Side-chain replacements in a nanobody directed at a Bacillales copper amine oxidase N-terminal domain-containing protein

The site posed a problem of mixed chemistry. Its β-strands and adjoining loops placed aromatic and aliphatic side chains close to both acidic and basic ones, so a binder had to cover nonpolar surface without stranding a charge. The target was a copper amine oxidase N-terminal domain-containing protein from Bacillales, possibly represented here by a single domain, and the binder was a 124-residue nanobody. All structures and outcomes were computed, and no binding was measured.

Target sequence: MKKKYWVGIIVAMFLLGNATGAWAGSAWKEVKALFNPSLKVELNGQEIDGVKALQYNGSLYLPAKSVSDYFGLNSKLVFDNKANKLIIGGPMYVHLYDKDTANFFQIVINGNWRPSVMTDNRNLYSNYYMGVDFRLESEKGLSLDEYVKQALKNAFEYVKVNKQTNTKVAGAEAQVIDYETSDTVGKLVFIQKDSSFATLLFFVDRTRYQDKDLKEYDKIISSFNIK

Starting nanobody, the first lead: QVQLQESGGGLEQAGDSLRLSCAASGLTGSIRYSGWFRQAPGKEREFVAYINDEGGRTYYTNSVKGRFTISRDNAKNTVYLQMNSLKPEDTAVYYCARSTNRGLGFLPESYQYWGQGTQVTVSS

Predicted starting complex, target first:
């Protein structure tokens, strides 16, 4: 068997298999990748069986289902062919209740963020580089402008305010502040309903900051709901 | 259980230097921030300095900038505050704090672990 004869057979079989498979009718493109049948995958000290990885263009690629199963997201792995979208997991609903006003406040956040604070008046959720600190306070006799001025003077004295906008969120008076620090970029959103003041402190690590992260915050702000 | 232990406080003259240390034990997660806060008699607790443990970025309140330096030794699980050119207004109880959460490093609410405090007194 000659070397060039082997090369001819491999190329022909690859092209025929890919041209006749279930690849047609989408934006999928053929690539060549390397497979290592002896590769072991270990996550947090546990070997994950049956995971087949590919190497392509200097990167390793894992099956989405295997990663999703390990993180307990297996019921939420959906390929939406119409939207050309892979969906892994689902959003998370986070709420706070003001006992003094009976106002119920809710946001919808990224479902792969994890809580580090959950109290009656505070929910802090994040991943490894970005998140939201969702807080609730009751203050009688303050306007939103007075509340925000006090917050910026006291608690948020050390942020650099890049933009401050009056707006409405869920029909309530709100102020949106674009801010930064030496290591953080983010938004502060103050929302008043009656004597309830809801605060969304959005933060992202400056060294990992991307424009898509601000779009994620805008999506969360748009999800704000008052009942 | 996580414990933070401050040391190095004392009585100093204006213009002197002092180094505070904060050793941690029982930490099992990644540290996000290490910080120093202080509380003068009759005043609220205030931010002094923090270090972001990713990349070592630091931030200081304006009244100590250029005089104080925060640093860390990860092998010893210890954070330091070098205080130079001390002033009477630096007199306070100094608290160290550590966070495993993301947030803002100057906010006390970002920190889950606190030391008991060490007294620094600066006479004129």
């Amino acid at each position: 068997m000659k070397k060039k004869y082997w090369v001819g057979i491999i190329v022909a079989m690859f092209l025929l298999g890919n041209a006749t498979g279930a690849w047609a009718g989408s934006a999928w493109k053929e690539v060549k990748a390397l497979f290592n049948p002896s590769l072991k995958v270990e996550l947090n000290g546990q070997e994950i069986d049956g995971v087949k990885a590919l190497q392509y263009n200097g990167s390793l690629y894992l099956p989405a289902k295997s990663v999703s199963d390990y993180f307990g997201l297996n019921s939420k792995l959906v390929f939406d062919n119409k939207a050309n979208k892979l969906i892994i997991g689902g959003p998370m609903y986070v709420h706070l209740y003001d006992k003094d006003t009976a106002n119920f406040f809710q946001i919808v956040i990224n479902g792969n963020w994890r809580p580090s604070v959950m109290t009656d008046n505070r929910n802090l959720y994040s991943n490894y580089y970005m998140g939201v600190d969702f807080r609730l306070e009751s203050e009688k006799g303050l306007s939103l402008d007075e509340y925000v001025k006090q917050a910026l003077k006291n608690a948020f004295e050390y942020v650099k305010v890049n933009k401050q906008t009056n707006t409405k969120v869920a029909g309530a008076e709100a102020q949106v502040i674009d801010y930064e620090t030496s290591d953080t970029v983010g938004k502060l959103v103050f929302i008043q309903k009656d004597s309830s003041f809801a605060t969304l402190l959005f933060f992202v690590d400056r060294t990992r900051y991307q424009d898509k992260d601000l779009k994620e915050y805008d999506k969360i702000i748009s999800s704000f709901n008052i009942k | 259980q996580v414990q933070l232990q401050e040391s190095g406080g004392g009585l100093e003259q204006a213009g002197d230097s002092l180094r505070l240390s904060c050793a941690a034990s029982g930490l099992t997660g990644s540290i996000r921030y290490s910080g120093w806060f202080r509380q003068a008699p009759g005043k609220e607790r205030e931010f002094v300095a923090y270090i972001n443990d990713e990349g070592g970025r630091t931030y200081y309140t304006n009244s100590v900038k250029g005089r104080f330096t925060i640093s860390r030794d990860n092998a010893k699980n210890t954070v330091y505050l070098q205080m130079n050119s001390l002033k009477p207004e630096d007199t306070a109880v100094y608290y160290c704090a550590r966070s495993t959460n993301r947030g803002l490093g100057f906010l006390p609410e970002s920190y889950q672990y606190w030391g008991q405090g060490t007294q620094v007194t600066v006479s004129s």

Residues were numbered sequentially along each chain, not by an antibody scheme. All replacements were in the nanobody, and each design was built on and compared with the current lead.

1. The first design combined R32K and Y33L in CDR1 with T58A in CDR2. Arg32 had no persistent partner, Tyr33 grazed target Asp183 and Thr184, and Thr58 grazed target Ser182. Predicted affinity fell sharply, and the nanobody could not be placed reliably on the target. Such marginal contacts did not explain so large a loss.

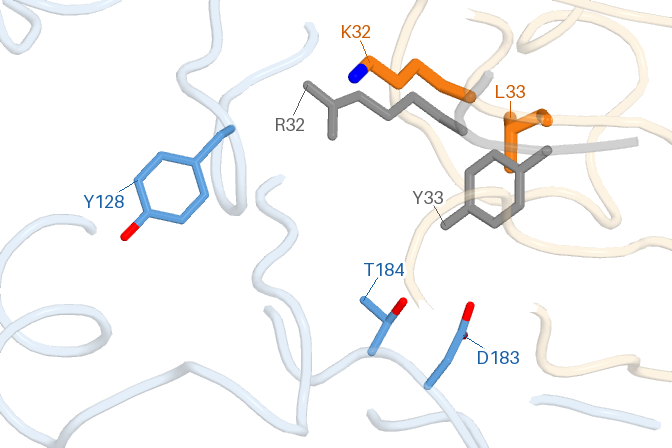
Y33L and R32K are shown near target Tyr128, Asp183 and Thr184, with old side chains gray, new ones orange and target residues blue. The close-ups each come from a single predicted structure, whose polar contacts are dashed; some don't hold up in repeat predictions, and the text doesn't count them.

2. E54G in CDR2 accompanied N101D and L107K in CDR3. Glu54 formed a salt bridge with target Arg208 while lying near the like-charged Asp205. Asn101 hydrogen-bonded to target Ser116 and lay against Leu124, and Leu107 covered target Ala155 and Phe156. These replacements were predicted to destabilize the complex severely, leaving no credible binding mode. Removing a salt bridge while bringing charges to nonpolar contacts was a plausible cause.

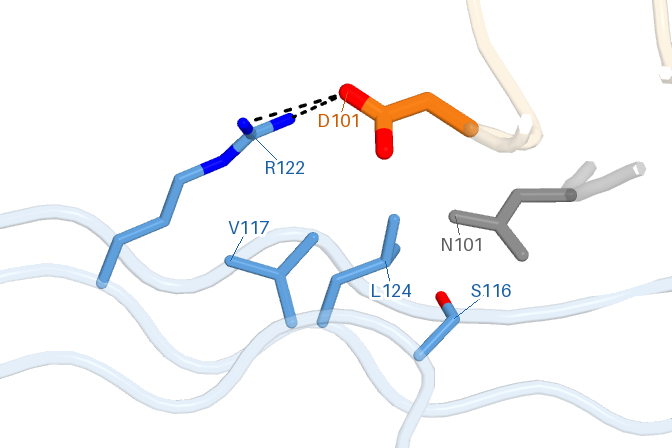
N101D is shown with target Ser116, Val117, Arg122 and Leu124.

3. N101E, R102N and L104Q altered CDR3. Beside Asn101, Arg102 bonded to the backbone of target Tyr128, rested on Phe203 and paired with Asp205. Leu104 sat among target Phe156, Tyr179, Thr184 and Leu201. The modelled interaction became much weaker, with no dependable geometry. Glutamine probably suited the leucine's largely hydrophobic surroundings poorly, and asparagine could not keep the arginine's salt bridge.

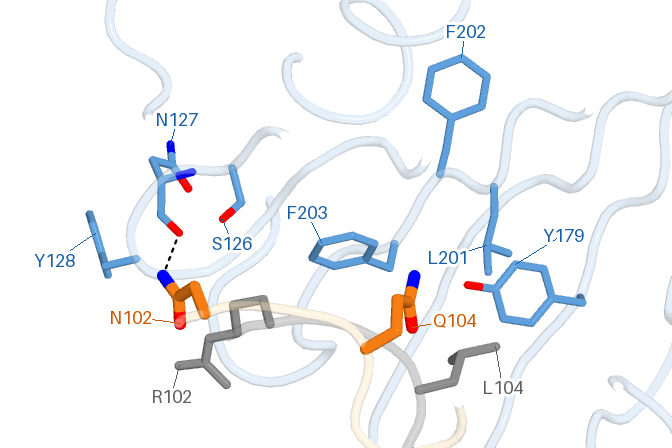
R102N and L104Q are shown with target residues including Tyr128, Tyr179, Leu201 and Phe203.

4. R102F, L104I and F106V changed the same Arg102 and Leu104, along with Phe106, which contacted target Phe156, Tyr158 and Val159. The modelled interface deteriorated, and the nanobody shifted. Phe102 spread from target Tyr129 to Phe203 and Asp205, Ile104 met Tyr158, Thr184 and Phe203, and Val106 reached only Tyr158. Binder Arg32 took over the Asp205 salt bridge, but framework Phe47 and Thr61 lost target Tyr158. Hydrophobicity alone apparently could not substitute for the original shapes and polar bonds.

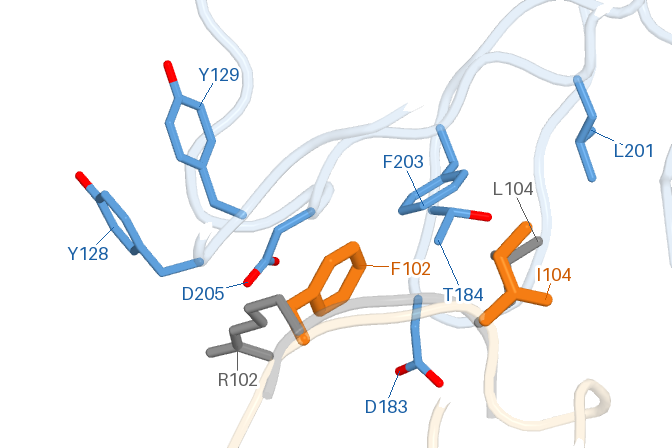
R102F and L104I are shown near target Tyr129, Thr184, Phe203 and Asp205, with the old binder laid onto the new pose.

5. R32K, E54D and F106Y were chemically conservative. They affected the unengaged Arg32, the Glu54 paired with target Arg208, and the Phe106 ring beside target Tyr158. Predicted affinity was far lower, and no reliable complex emerged. A hydroxyl may have been hard to accommodate around the ring, although its effect could not be separated from the others.

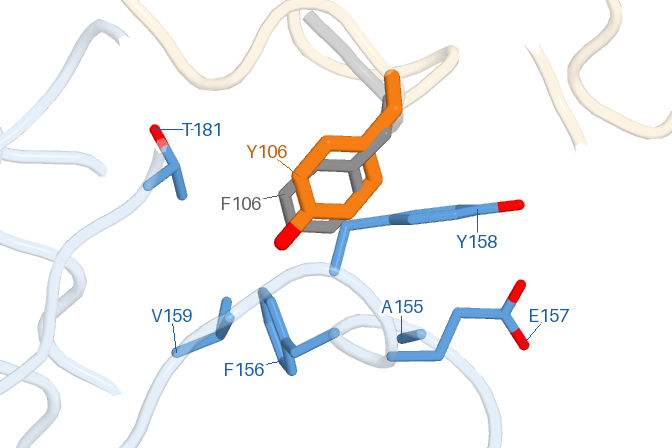
F106Y is shown with target residues including Phe156, Tyr158, Val159 and Thr181.

6. Y50N in CDR2 was paired with N101V. Tyr50 hydrogen-bonded to target Ser182 and Asp183, and Asn101 to target Ser116. The pair was predicted to destabilize the complex. Val101 still touched target Ser116 and Leu124, without the hydrogen bond, while Asn50 found no lasting partner. Binder Leu104 and Leu107 left target Phe156, and new framework bonds to target Glu157 did not compensate. Asparagine was probably too short to do the tyrosine's job.

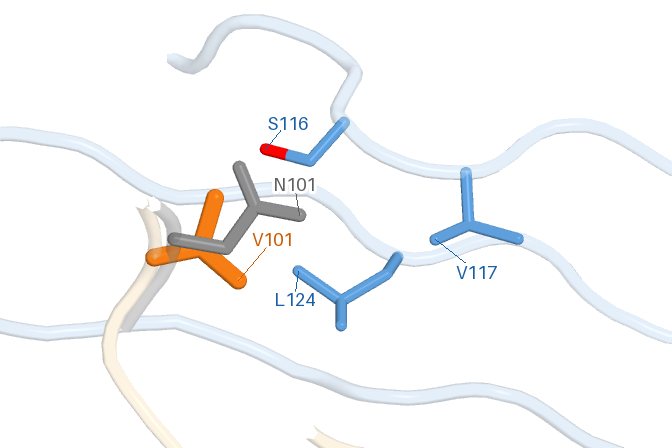
N101V is shown with target Ser116, Val117 and Leu124.

7. R32L, N52R and S110Y spanned all three CDRs. Arg32 was unengaged, Asn52 hydrogen-bonded to target Asp183, and Ser110 only brushed target Arg122. Predicted affinity rose, and this design became the current lead. Arg52 formed salt bridges with target Asp183 and Asp205, while Tyr110 lay against target Leu124 and hydrogen-bonded to Asp133. Leu32 made no regular contact. The longer side chains at 52 and 110 plausibly helped by reaching additional carboxylates, although neither was tested alone.

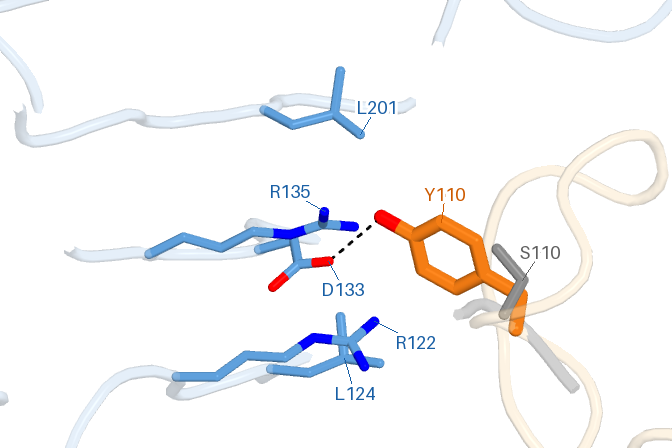
S110Y is shown with target Arg122, Leu124, Asp133, Arg135 and Leu201.

8. Y50R and R57H in CDR2 were combined with F106V. In the current lead, Tyr50 bonded to target Asp183, Arg57 paired with target Asp205, and Phe106 contacted target Tyr158, Val159 and Thr181. The modelled interface deteriorated drastically, and the binding mode became uncertain. Losing both aromatic rings and a salt bridge could account for this, and Arg50 may also have crowded Arg52 with positive charge.

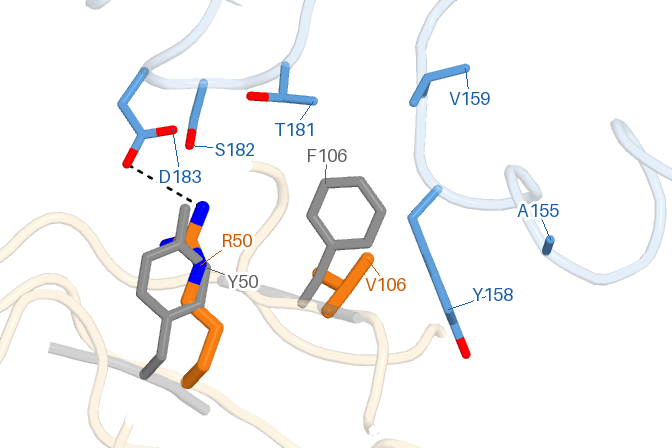
F106V and Y50R are shown with target residues including Tyr158, Val159, Thr181 and Asp183.

9. E54D, N101V and E109D came next. Glu54 paired with target Arg208, Asn101 now merely touched target Ser116, and Glu109 paired with target Arg135 while its backbone bonded to Arg122. The modelled interaction got stronger, and all three replacements were carried forward. Both aspartates kept the salt bridges, and Val101 settled against target Leu124 and Phe203. Binder Tyr110 also reached Phe203 as Arg102 left it, and Tyr33 bonded to target Asp183. Better nonpolar packing was a likely contributor. The losses in designs 5 and 6 thus probably reflected the accompanying replacements or the earlier lead, rather than Asp54 or Val101 themselves.

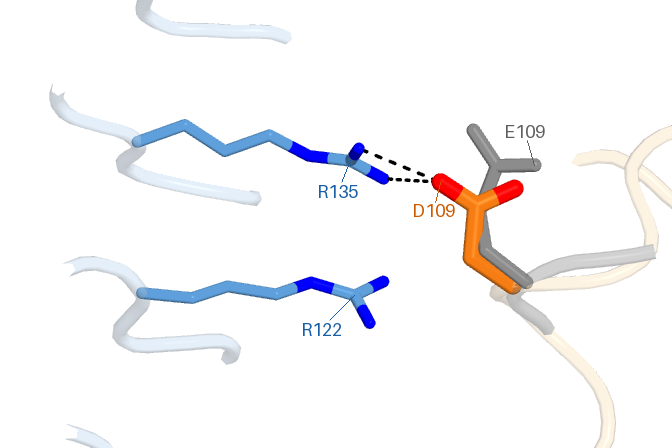
E109D is shown with target Arg122 and Arg135.

10. L32K was joined by G103F and P108E in CDR3. Leu32 lightly touched target Tyr128, Gly103 skimmed target Thr184 and Phe203, and Pro108 had no regular partner. Predicted affinity fell. Phe103 contacted target Ser126, Tyr129, Met130 and Phe203, but binder Arg102 lost Tyr129 and Tyr110 lost Phe203. Lys32 and Glu108 stayed unengaged. The new ring may have gained its contacts at the expense of existing ones.

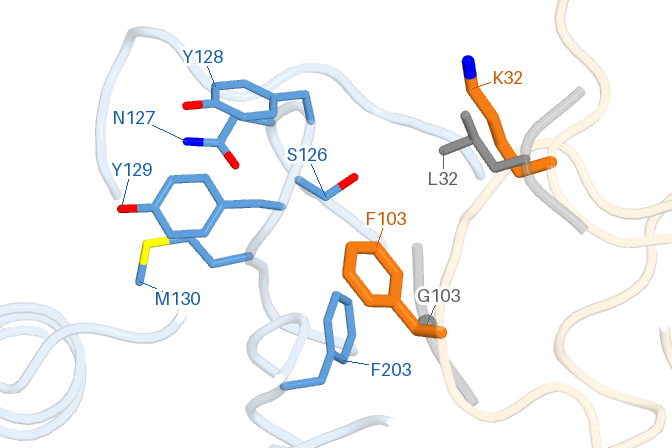
G103F and L32K are shown with target residues including Tyr128, Tyr129, Met130 and Phe203.

11. D53T replaced a CDR2 aspartate with no lasting target contact, and G103L replaced the glycine beside target Thr184 and Phe203. The modelled interaction was much weaker. Thr53 remained unengaged, and Leu103 only grazed target Thr184. Binder Arg102 regained target Phe203, but Tyr110 lost it, and Tyr50 no longer rested against target Asp183. Together with design 10, this suggested that position 103 needed glycine's small size or backbone flexibility.

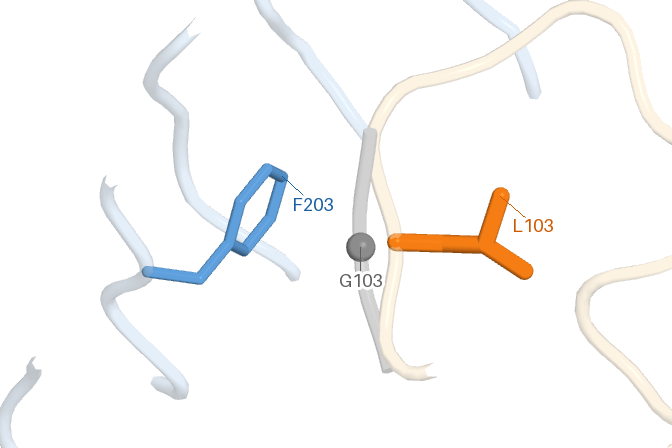
G103L is shown with target Phe203.

12. Y33L was combined with D53T. Tyr33 hydrogen-bonded to target Asp183, whereas Asp53 had no partner. The modelled interface improved, giving a new lead. Neither new side chain engaged the target consistently, but binder Leu32 settled against target Tyr128, Thr100 bonded to target Ser116, and Leu104 reached target Phe203. The benefit therefore seemed indirect, perhaps arising from loop adjustment. Tolerance of Thr53 here pointed to G103L as the main liability in design 11. Likewise, Leu33 was unlikely to explain design 1 alone.

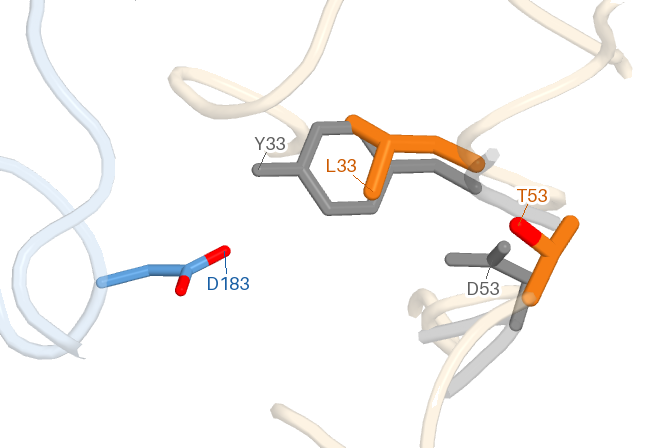
Y33L and D53T are shown with target Asp183.

13. The next design carried D54K, R57A and V101T. Asp54 paired with target Arg208, Arg57 now only grazed target Thr207, and Val101 contacted target Leu124 and Phe203. Predicted affinity was lower. Lys54 lost the salt bridge and just brushed target Tyr128, while Ala57 skimmed target Asp183. Thr101 kept target Leu124 and bonded to Ser126 but lost Phe203. Binder Arg52 also lost target Asp205, although Arg102 gained a bridge to Asp183. Charge reversal probably disturbed this network of ion pairs, and the more polar threonine may have added to the cost.

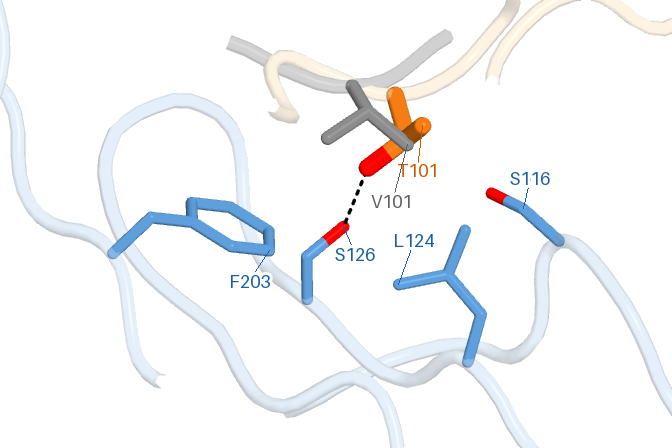
V101T is shown with target Ser116, Leu124, Ser126 and Phe203.

14. S30A in CDR1 accompanied F106I. Ser30 bonded through its backbone to target Arg114, and Phe106 contacted target Tyr158, Val159 and Thr181. Predicted affinity fell steeply. Ala30 lost the bond, and Ile106 retained only Tyr158. As with valine earlier, a branched side chain seemed unable to cover the same surface as the flat ring, though the CDR1 loss may have contributed.

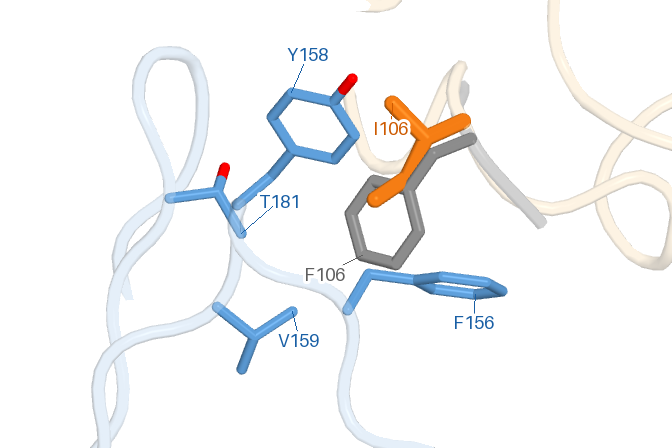
F106I is shown with target Phe156, Tyr158, Val159 and Thr181.

15. G29S, G55D and P108K placed one replacement in each CDR. The Gly29 backbone bonded to target Asn44, while Gly55 and Pro108 had no regular partners. Predicted affinity was essentially unchanged, and the current lead was retained. Ser29 still grazed target Asn44, and Asp55 and Lys108 remained unengaged. Binder Arg102 lost its packing against target Asp205, while Asp54 moved away from that like charge. These positions appeared peripheral enough to tolerate change.

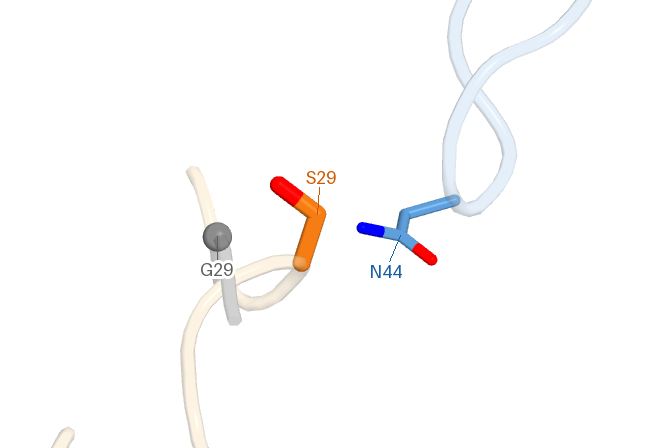
G29S is shown with target Asn44.

The best design overall was design 12, which carried R32L, Y33L, N52R, D53T, E54D, N101V, E109D and S110Y. Its predicted affinity was far higher than that of the starting nanobody, and its interface was modelled with confidence.

Final sequence: QVQLQESGGGLEQAGDSLRLSCAASGLTGSILLSGWFRQAPGKEREFVAYIRTDGGRTYYTNSVKGRFTISRDNAKNTVYLQMNSLKPEDTAVYYCARSTVRGLGFLPDYYQYWGQGTQVTVSS

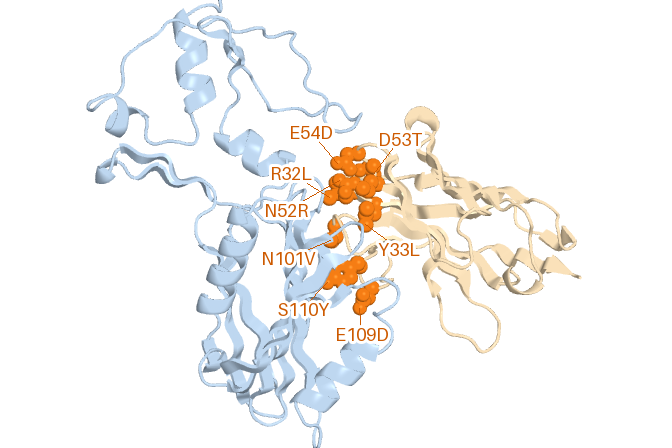
The whole final complex is shown with the target pale blue, the binder pale orange and side chains that differ from the start as orange spheres.

Because replacements were always combined, the preferences at individual positions remained inferences. The predictions favored a nonpolar CDR3 core, with Val101 and Leu104 over target Leu124, Leu201 and Phe203, and Phe106 against target Tyr158, Val159 and Thr181. Tyr110 extended this core while bonding to target Asp133. Around it, they favored complementary charges: Arg52 and Arg102 toward the acidic patch of target Asp183 and Asp205, and acids at 54 and 109 toward target Arg208 and Arg135, respectively. Tyr50 and Tyr59 held target Asp183, and framework Phe47 and Thr61 held target Tyr158. The predictions disfavored a side chain at Gly103, replacement of Tyr50, Arg102, Leu104 or Phe106, an acid at 101, lysine at 32, and loss of the negative charge at 54.